Interviewer: What chemical problem does this site pose?

Designer: The target, an alkaline shock protein from Chloroflexota, offers a strand edge beside a helix. A binder has to satisfy backbone hydrogen bonds along that edge while accommodating both greasy and charged side chains. All structures and outcomes here are computed, with no experimental check.

Interviewer: The target sequence is: MEETTSGKTTIAPSVLNTIVRLTTLETPGVSRMTPVFFPVAKSEHRDDEGVKIVVKDSTIYVDVYVVINGEENVRVVAEAIQKRVTRAISEMVGMDVAYVNVHVTDVDLEA

The starting minibinder is: SRYPNRVFIYIGDKILLVYEKDGKLIVEVDGKVYENDEDDEAFQALFNPPNGEPDLSLFELIQ

How do they meet?

Designer: The binder's first strand pairs with target V102 and V104, and its helix rests against target V74 and R75. Every edit is to the binder, and each mutant is compared with the parent, the best design so far.

Interviewer: Assess whether R to M at position 6, with Y to F at position 10, damages binding.

Designer: It does; predicted binding suffers badly. In the first strand, R6 pairs with target V102, while Y10 pairs with target V104 and hydrogen-bonds to H103. The mutant sits differently: F10 takes over the V102 pairing and M6 loses its hold. The missing hydroxyl may help the strand slip, but neither edit is isolated.

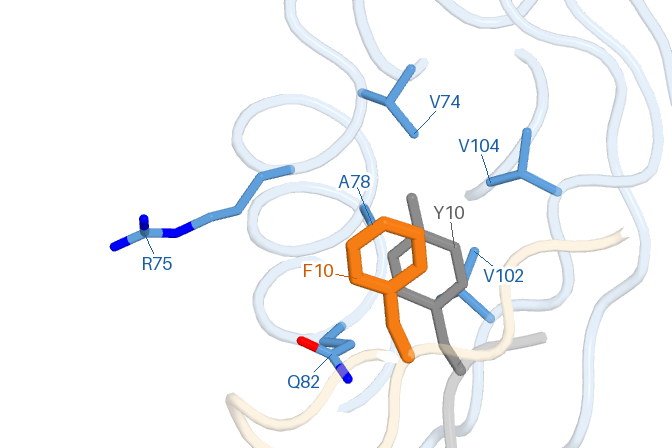
Y to F at position 10 near target V74, R75, A78, V102 and V104, with the old binder laid onto the new pose, the old side chain gray, the new one orange and target residues blue. In every panel, a dashed line is a polar contact in that particular model; some don't hold up in repeat predictions, and the text doesn't count them.

Interviewer: Would I to E at position 9, with Q to F at position 44, improve on the parent?

Designer: No, it's a large predicted setback. Strand residue I9 only grazes target V104, and helix residue Q44 skims target E72 and N73. The mutant has no reliable placement. A carboxylate beside valine could be costly, though such light contacts explain little.

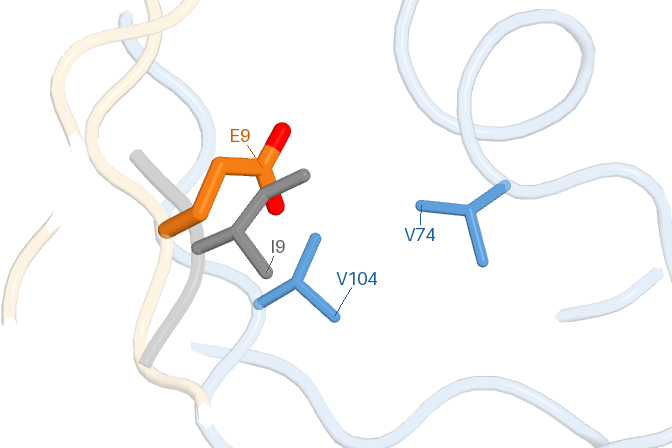
I to E at position 9 near target V74 and V104, with the mutant laid onto the parent's pose.

Interviewer: Judge N to M at position 5, with R to L at position 6: does binding drop?

Designer: Yes, it drops steeply in the prediction, leaving the pose uncertain. Loop residue N5 normally lies against target Q82 and hydrogen-bonds to the V100 backbone, which methionine's side chain is ill equipped to do. R6 bonds through its backbone, so leucine's effect is less clear.

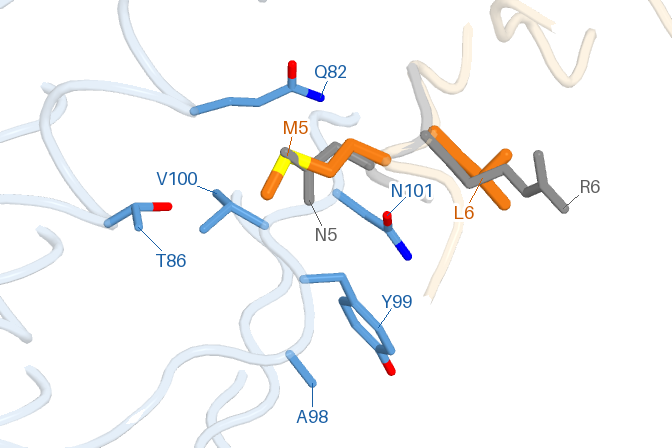
N to M at position 5 and R to L at position 6, near target Q82, V100 and N101.

Interviewer: Do F to L at position 8 and Y to A at position 10 damage binding?

Designer: They do; predicted binding suffers severely, and no dependable pose emerges. In the parent, F8 covers target N101 and H103, and Y10 covers target H103, V104 and T105. Removing both rings plausibly strips away the packing that supports the paired strands.

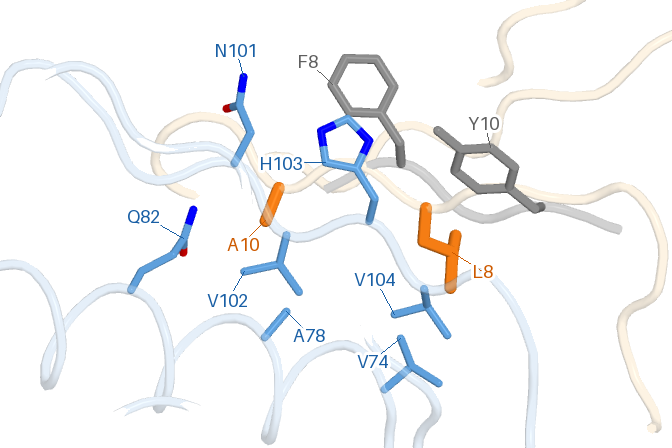
F to L at position 8 and Y to A at position 10, near target N101, H103 and V104.

Interviewer: Would R to F at position 6, with Y to A at position 10, be an improvement?

Designer: No, the model gives a major setback, again without a settled pose. F8 remains, but alanine cannot reproduce Y10's packing or its hydrogen bond to target H103. The edit at position 6 may contribute too.

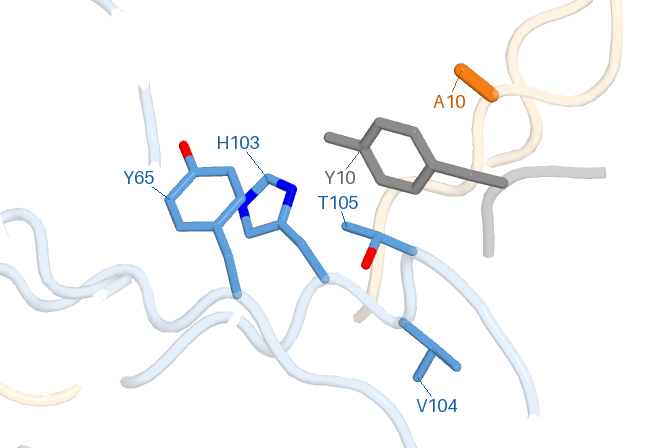
Y to A at position 10 near target H103, V104 and T105, with the mutant laid onto the parent's pose.

Interviewer: Judge E to Q at position 20, with F to Q at position 43: does binding drop?

Designer: No, it's predicted to hold about steady. Position 20, in the second strand, gives up its salt bridge to target R75, but binder E38 forms one. In the helix, F43's packing against target V74 and R75 gives way to a Q43 hydrogen bond with R75. That arginine seems to accept different partners. The parent stays.

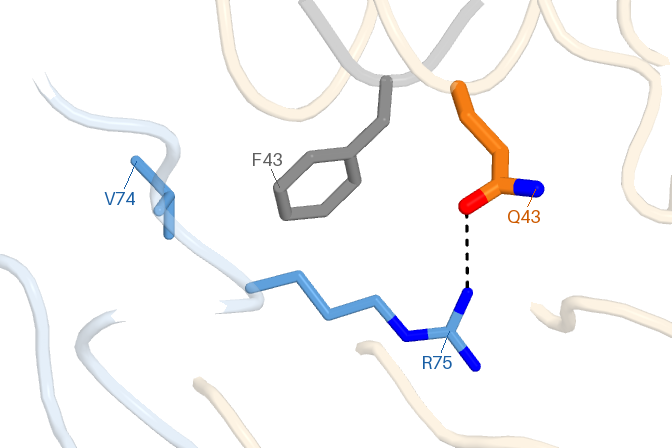
F to Q at position 43, near target V74 and R75.

Interviewer: Assess whether N to D at position 5, with R to M at position 6, harms binding.

Designer: It does; computed binding suffers. D5 keeps the hydrogen bond to target V100, and M6 keeps the backbone bonds to target Q82, N101 and V102, so methionine here needn't displace the strand. Farther off, binder F43 leaves target V74 and R75 while other contacts form. The cause is unclear.

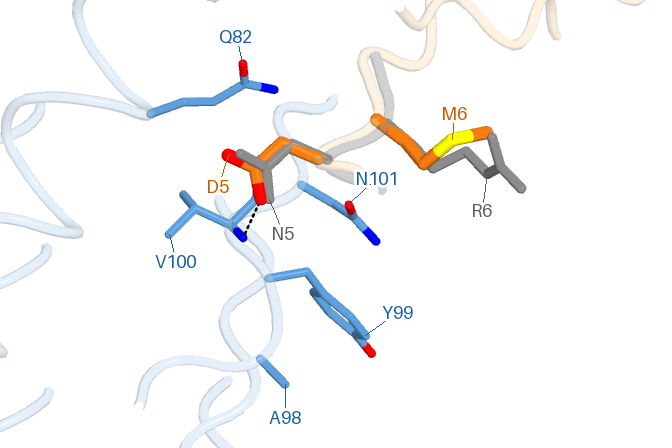
N to D at position 5 and R to M at position 6, near target Q82, V100 and N101.

Interviewer: Would P to G at position 4, with F to S at position 8, improve the parent?

Designer: No, it's a predicted setback. Loop position 4 hardly meets the target either way. S8 preserves strand pairing and touches target H103, but no longer covers N101, and binder Y10 loses its hydrogen bond to H103. F8's ring may help organize that patch, although glycine could also loosen the loop.

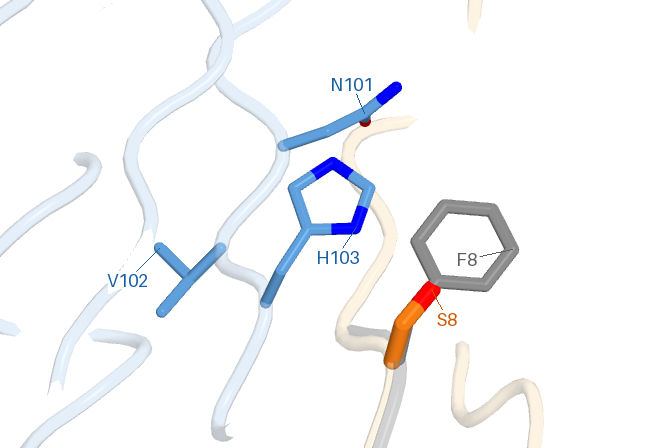
F to S at position 8, near target N101, V102 and H103.

Interviewer: Judge V to I at position 7, with F to L at position 47: does binding drop?

Designer: No, predicted binding climbs, and this mutant becomes the parent. Strand residue I7 sits against target A78 as valine does, with an extra carbon that may fill the space better. Helix residue L47 keeps target V74 but lets go of V107, and binder E38 gains a salt bridge to target R75. The credit can't be divided between the edits.

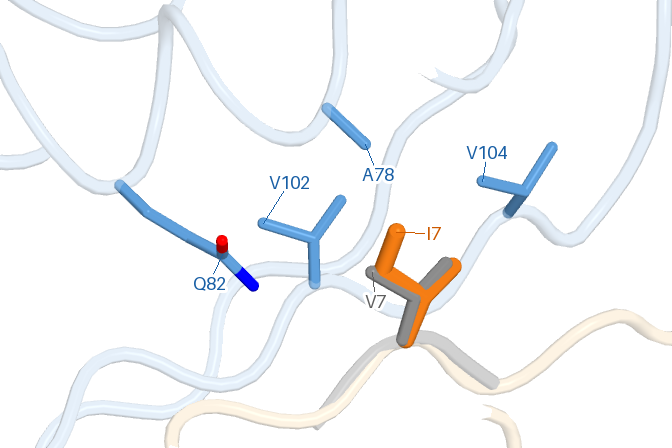
V to I at position 7, near target A78, Q82, V102 and V104.

Interviewer: Do Y to L at position 3 and P to V at position 4 damage binding?

Designer: They do; modelled binding suffers. Loop residue Y3 rests on target A98 and Y99, whereas L3 finds no lasting contact. Position 4 remains marginal. Leucine may lack the ring's reach, and replacing proline may relax the loop.

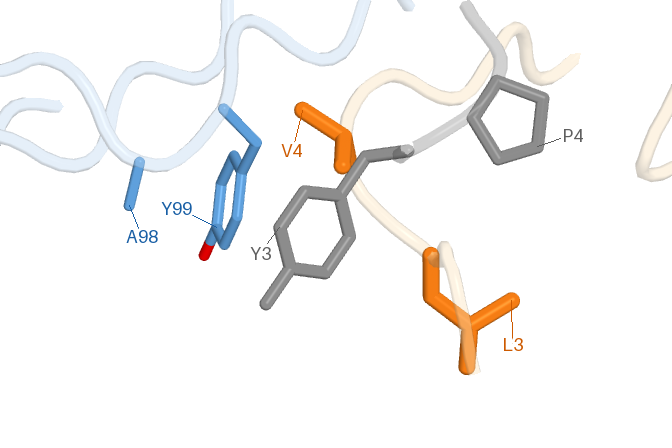
Y to L at position 3 and P to V at position 4, near target A98 and Y99, with the old binder laid onto the new pose.

Interviewer: Would Y to F at position 3, with E to T at position 38, be an improvement?

Designer: No, a setback is predicted. F3 retains target A98 but loses Y99, and loop residue T38 cannot maintain the salt bridge to target R75. Binder F43 and L47 also come off target V74. New contacts from binder I7, I9 and N48 apparently don't compensate.

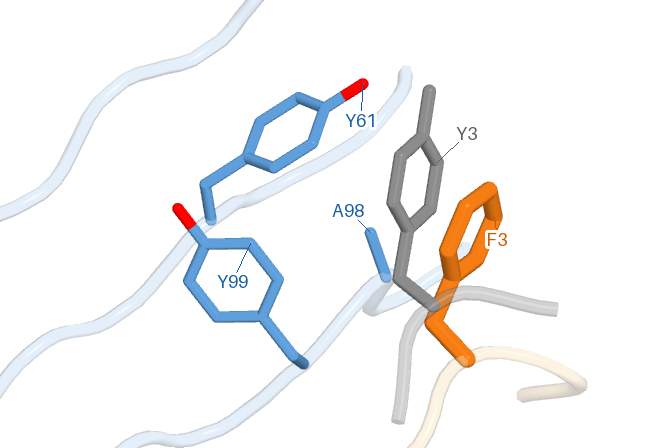
Y to F at position 3, near target Y61, A98 and Y99.

Interviewer: Judge F to Q at position 8, with Y to L at position 10: does binding drop?

Designer: Yes, it falls sharply in the model, with no trustworthy pose. Both rings flanking target H103 are gone. Flexible glutamine and branched leucine probably cannot supply the same flat packing surfaces.

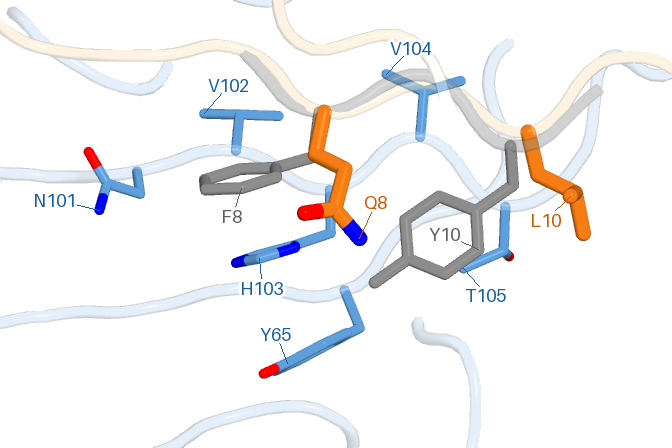
F to Q at position 8 and Y to L at position 10, near target N101, H103 and T105.

Interviewer: Assess whether L to Y at position 25, with L to I at position 47, hurts binding.

Designer: It does; predicted binding suffers. In the third strand, L25 just brushes target R75, while Y25 packs against it and adds a hydrogen bond. I47 still touches target V74. However, binder E38 loses its salt bridge and F43 loses target V74, so the new contact may come at its neighbors' expense.

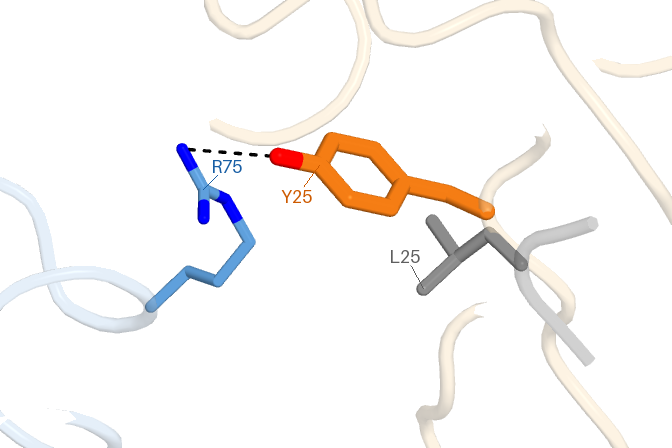
L to Y at position 25, near target R75.

Interviewer: Would Y to F at position 3, with Y to R at position 10, improve the parent?

Designer: No, it's a severe predicted setback. F3 keeps target A98 and Y99 here. R10 still pairs with target V104 and touches T105, but loses both the packing and the hydrogen bond with H103. That makes position 10 the likelier cause, though binder F43 also leaves target V74.

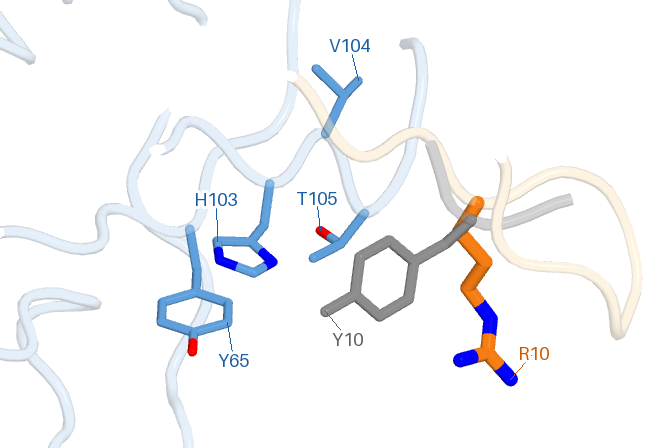
Y to R at position 10, near target H103, V104 and T105.

Interviewer: Judge L to A at position 17, with E to P at position 38: does binding drop?

Designer: No, it climbs in the prediction, and both edits join the parent. Position 17, in the second strand, has no persistent target contact before or after, and P38 gives up the salt bridge to target R75. The contacts don't explain the gain. Proline might stiffen its loop, or alanine might adjust the binder's own packing.

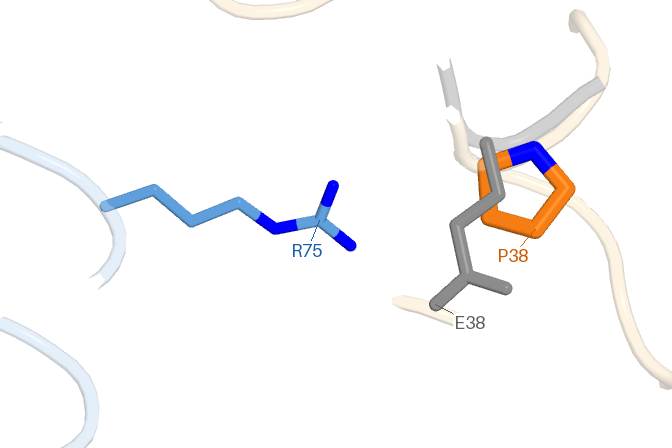
E to P at position 38, near target R75.

Interviewer: Do R to P at position 2 and F to R at position 8 damage binding?

Designer: They do; expected binding suffers heavily. Loop position 2 stays clear of the target. R8 preserves strand pairing and touches target H103 but loses N101, suggesting that a charged, flexible chain substitutes poorly for the ring. This is despite relief of a like-charge approach between binder E20 and target E79.

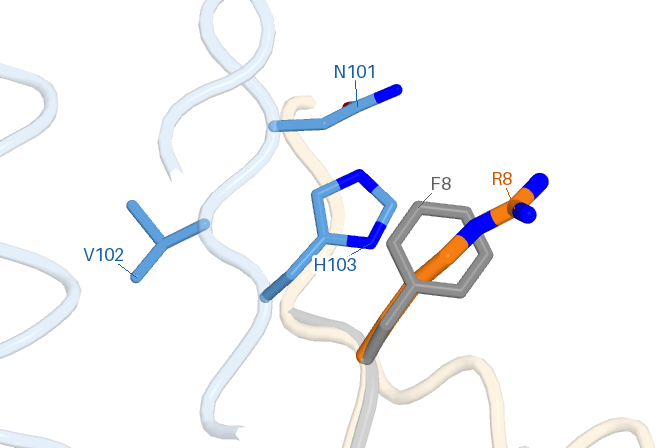
F to R at position 8, near target N101, V102 and H103.

Interviewer: Would L to S at position 25, with D to Y at position 40, be an improvement?

Designer: No, it's a computed setback. S25 gains a hydrogen bond to target R75, while helix position 40 trades its hydrogen bond to target N73 for packing. That amide may prefer a polar partner, or losing leucine may weaken the binder's fold.

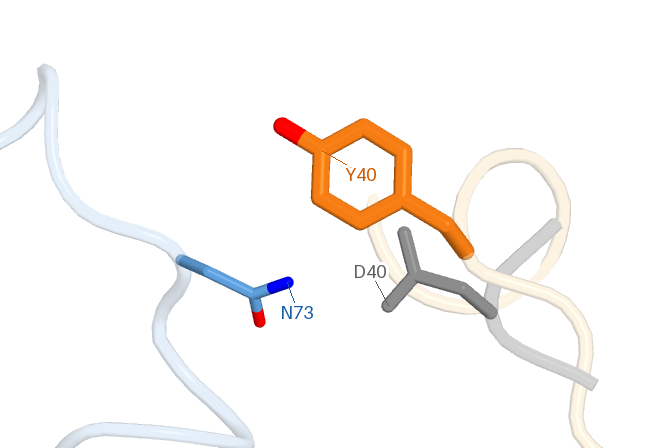
D to Y at position 40, near target N73.

Interviewer: Judge F to W at position 8, with Q to M at position 44: does binding drop?

Designer: Yes, predicted binding drops a long way. W8 keeps the strand pairing and the packing on target N101 and H103, while M44 loses only glancing contact with target N73 and V74. The larger ring may fit awkwardly, but the contacts don't account for so large a fall.

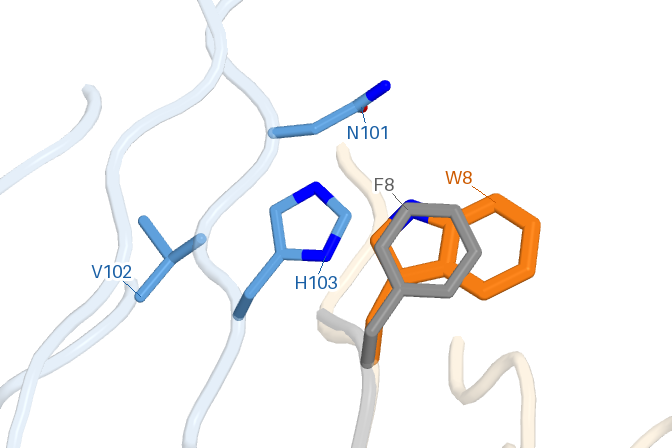
F to W at position 8, near target N101, V102 and H103.

Interviewer: Which design comes out best overall?

Designer: The one carrying V to I at position 7, L to A at position 17, E to P at position 38 and F to L at position 47. It is predicted to bind far better than the start, with a confidently modelled interface.

Its sequence is: SRYPNRIFIYIGDKILAVYEKDGKLIVEVDGKVYENDPDDEAFQALLNPPNGEPDLSLFELIQ

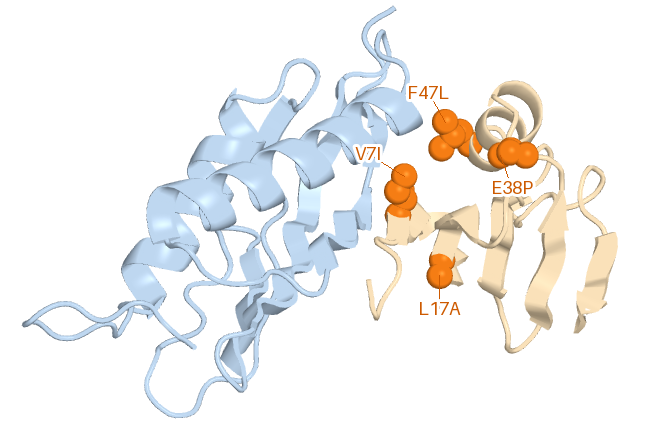
The whole final complex, with the target pale blue, the binder pale orange and side chains that differ from the start as orange spheres.

Interviewer: What does this target want from a binder?

Designer: The predictions favor a strand whose backbone at positions 6, 8 and 10 pairs with target V102 and V104. They favor phenylalanine at 8, over target N101 and H103, and tyrosine at 10, whose ring and hydroxyl both engage H103. Every mutant altering either fares worse, though always alongside a second edit.

In the loop before that strand, they favor Y3 against target A98 and Y99, and a small polar residue, N5, bonding to the target V100 backbone. Along the target's helix, they favor aliphatic I7 against A78 and L47 against V74, with polar D40 meeting target N73 nearby. Binder E20 and F43 engage target R75, although glutamines at both are tolerated.

The predictions argue against replacing the strand's rings, even with another aromatic, and against chasing extra bonds to target R75: both mutants adding one from position 25 lose ground, while the best design does without E38's salt bridge.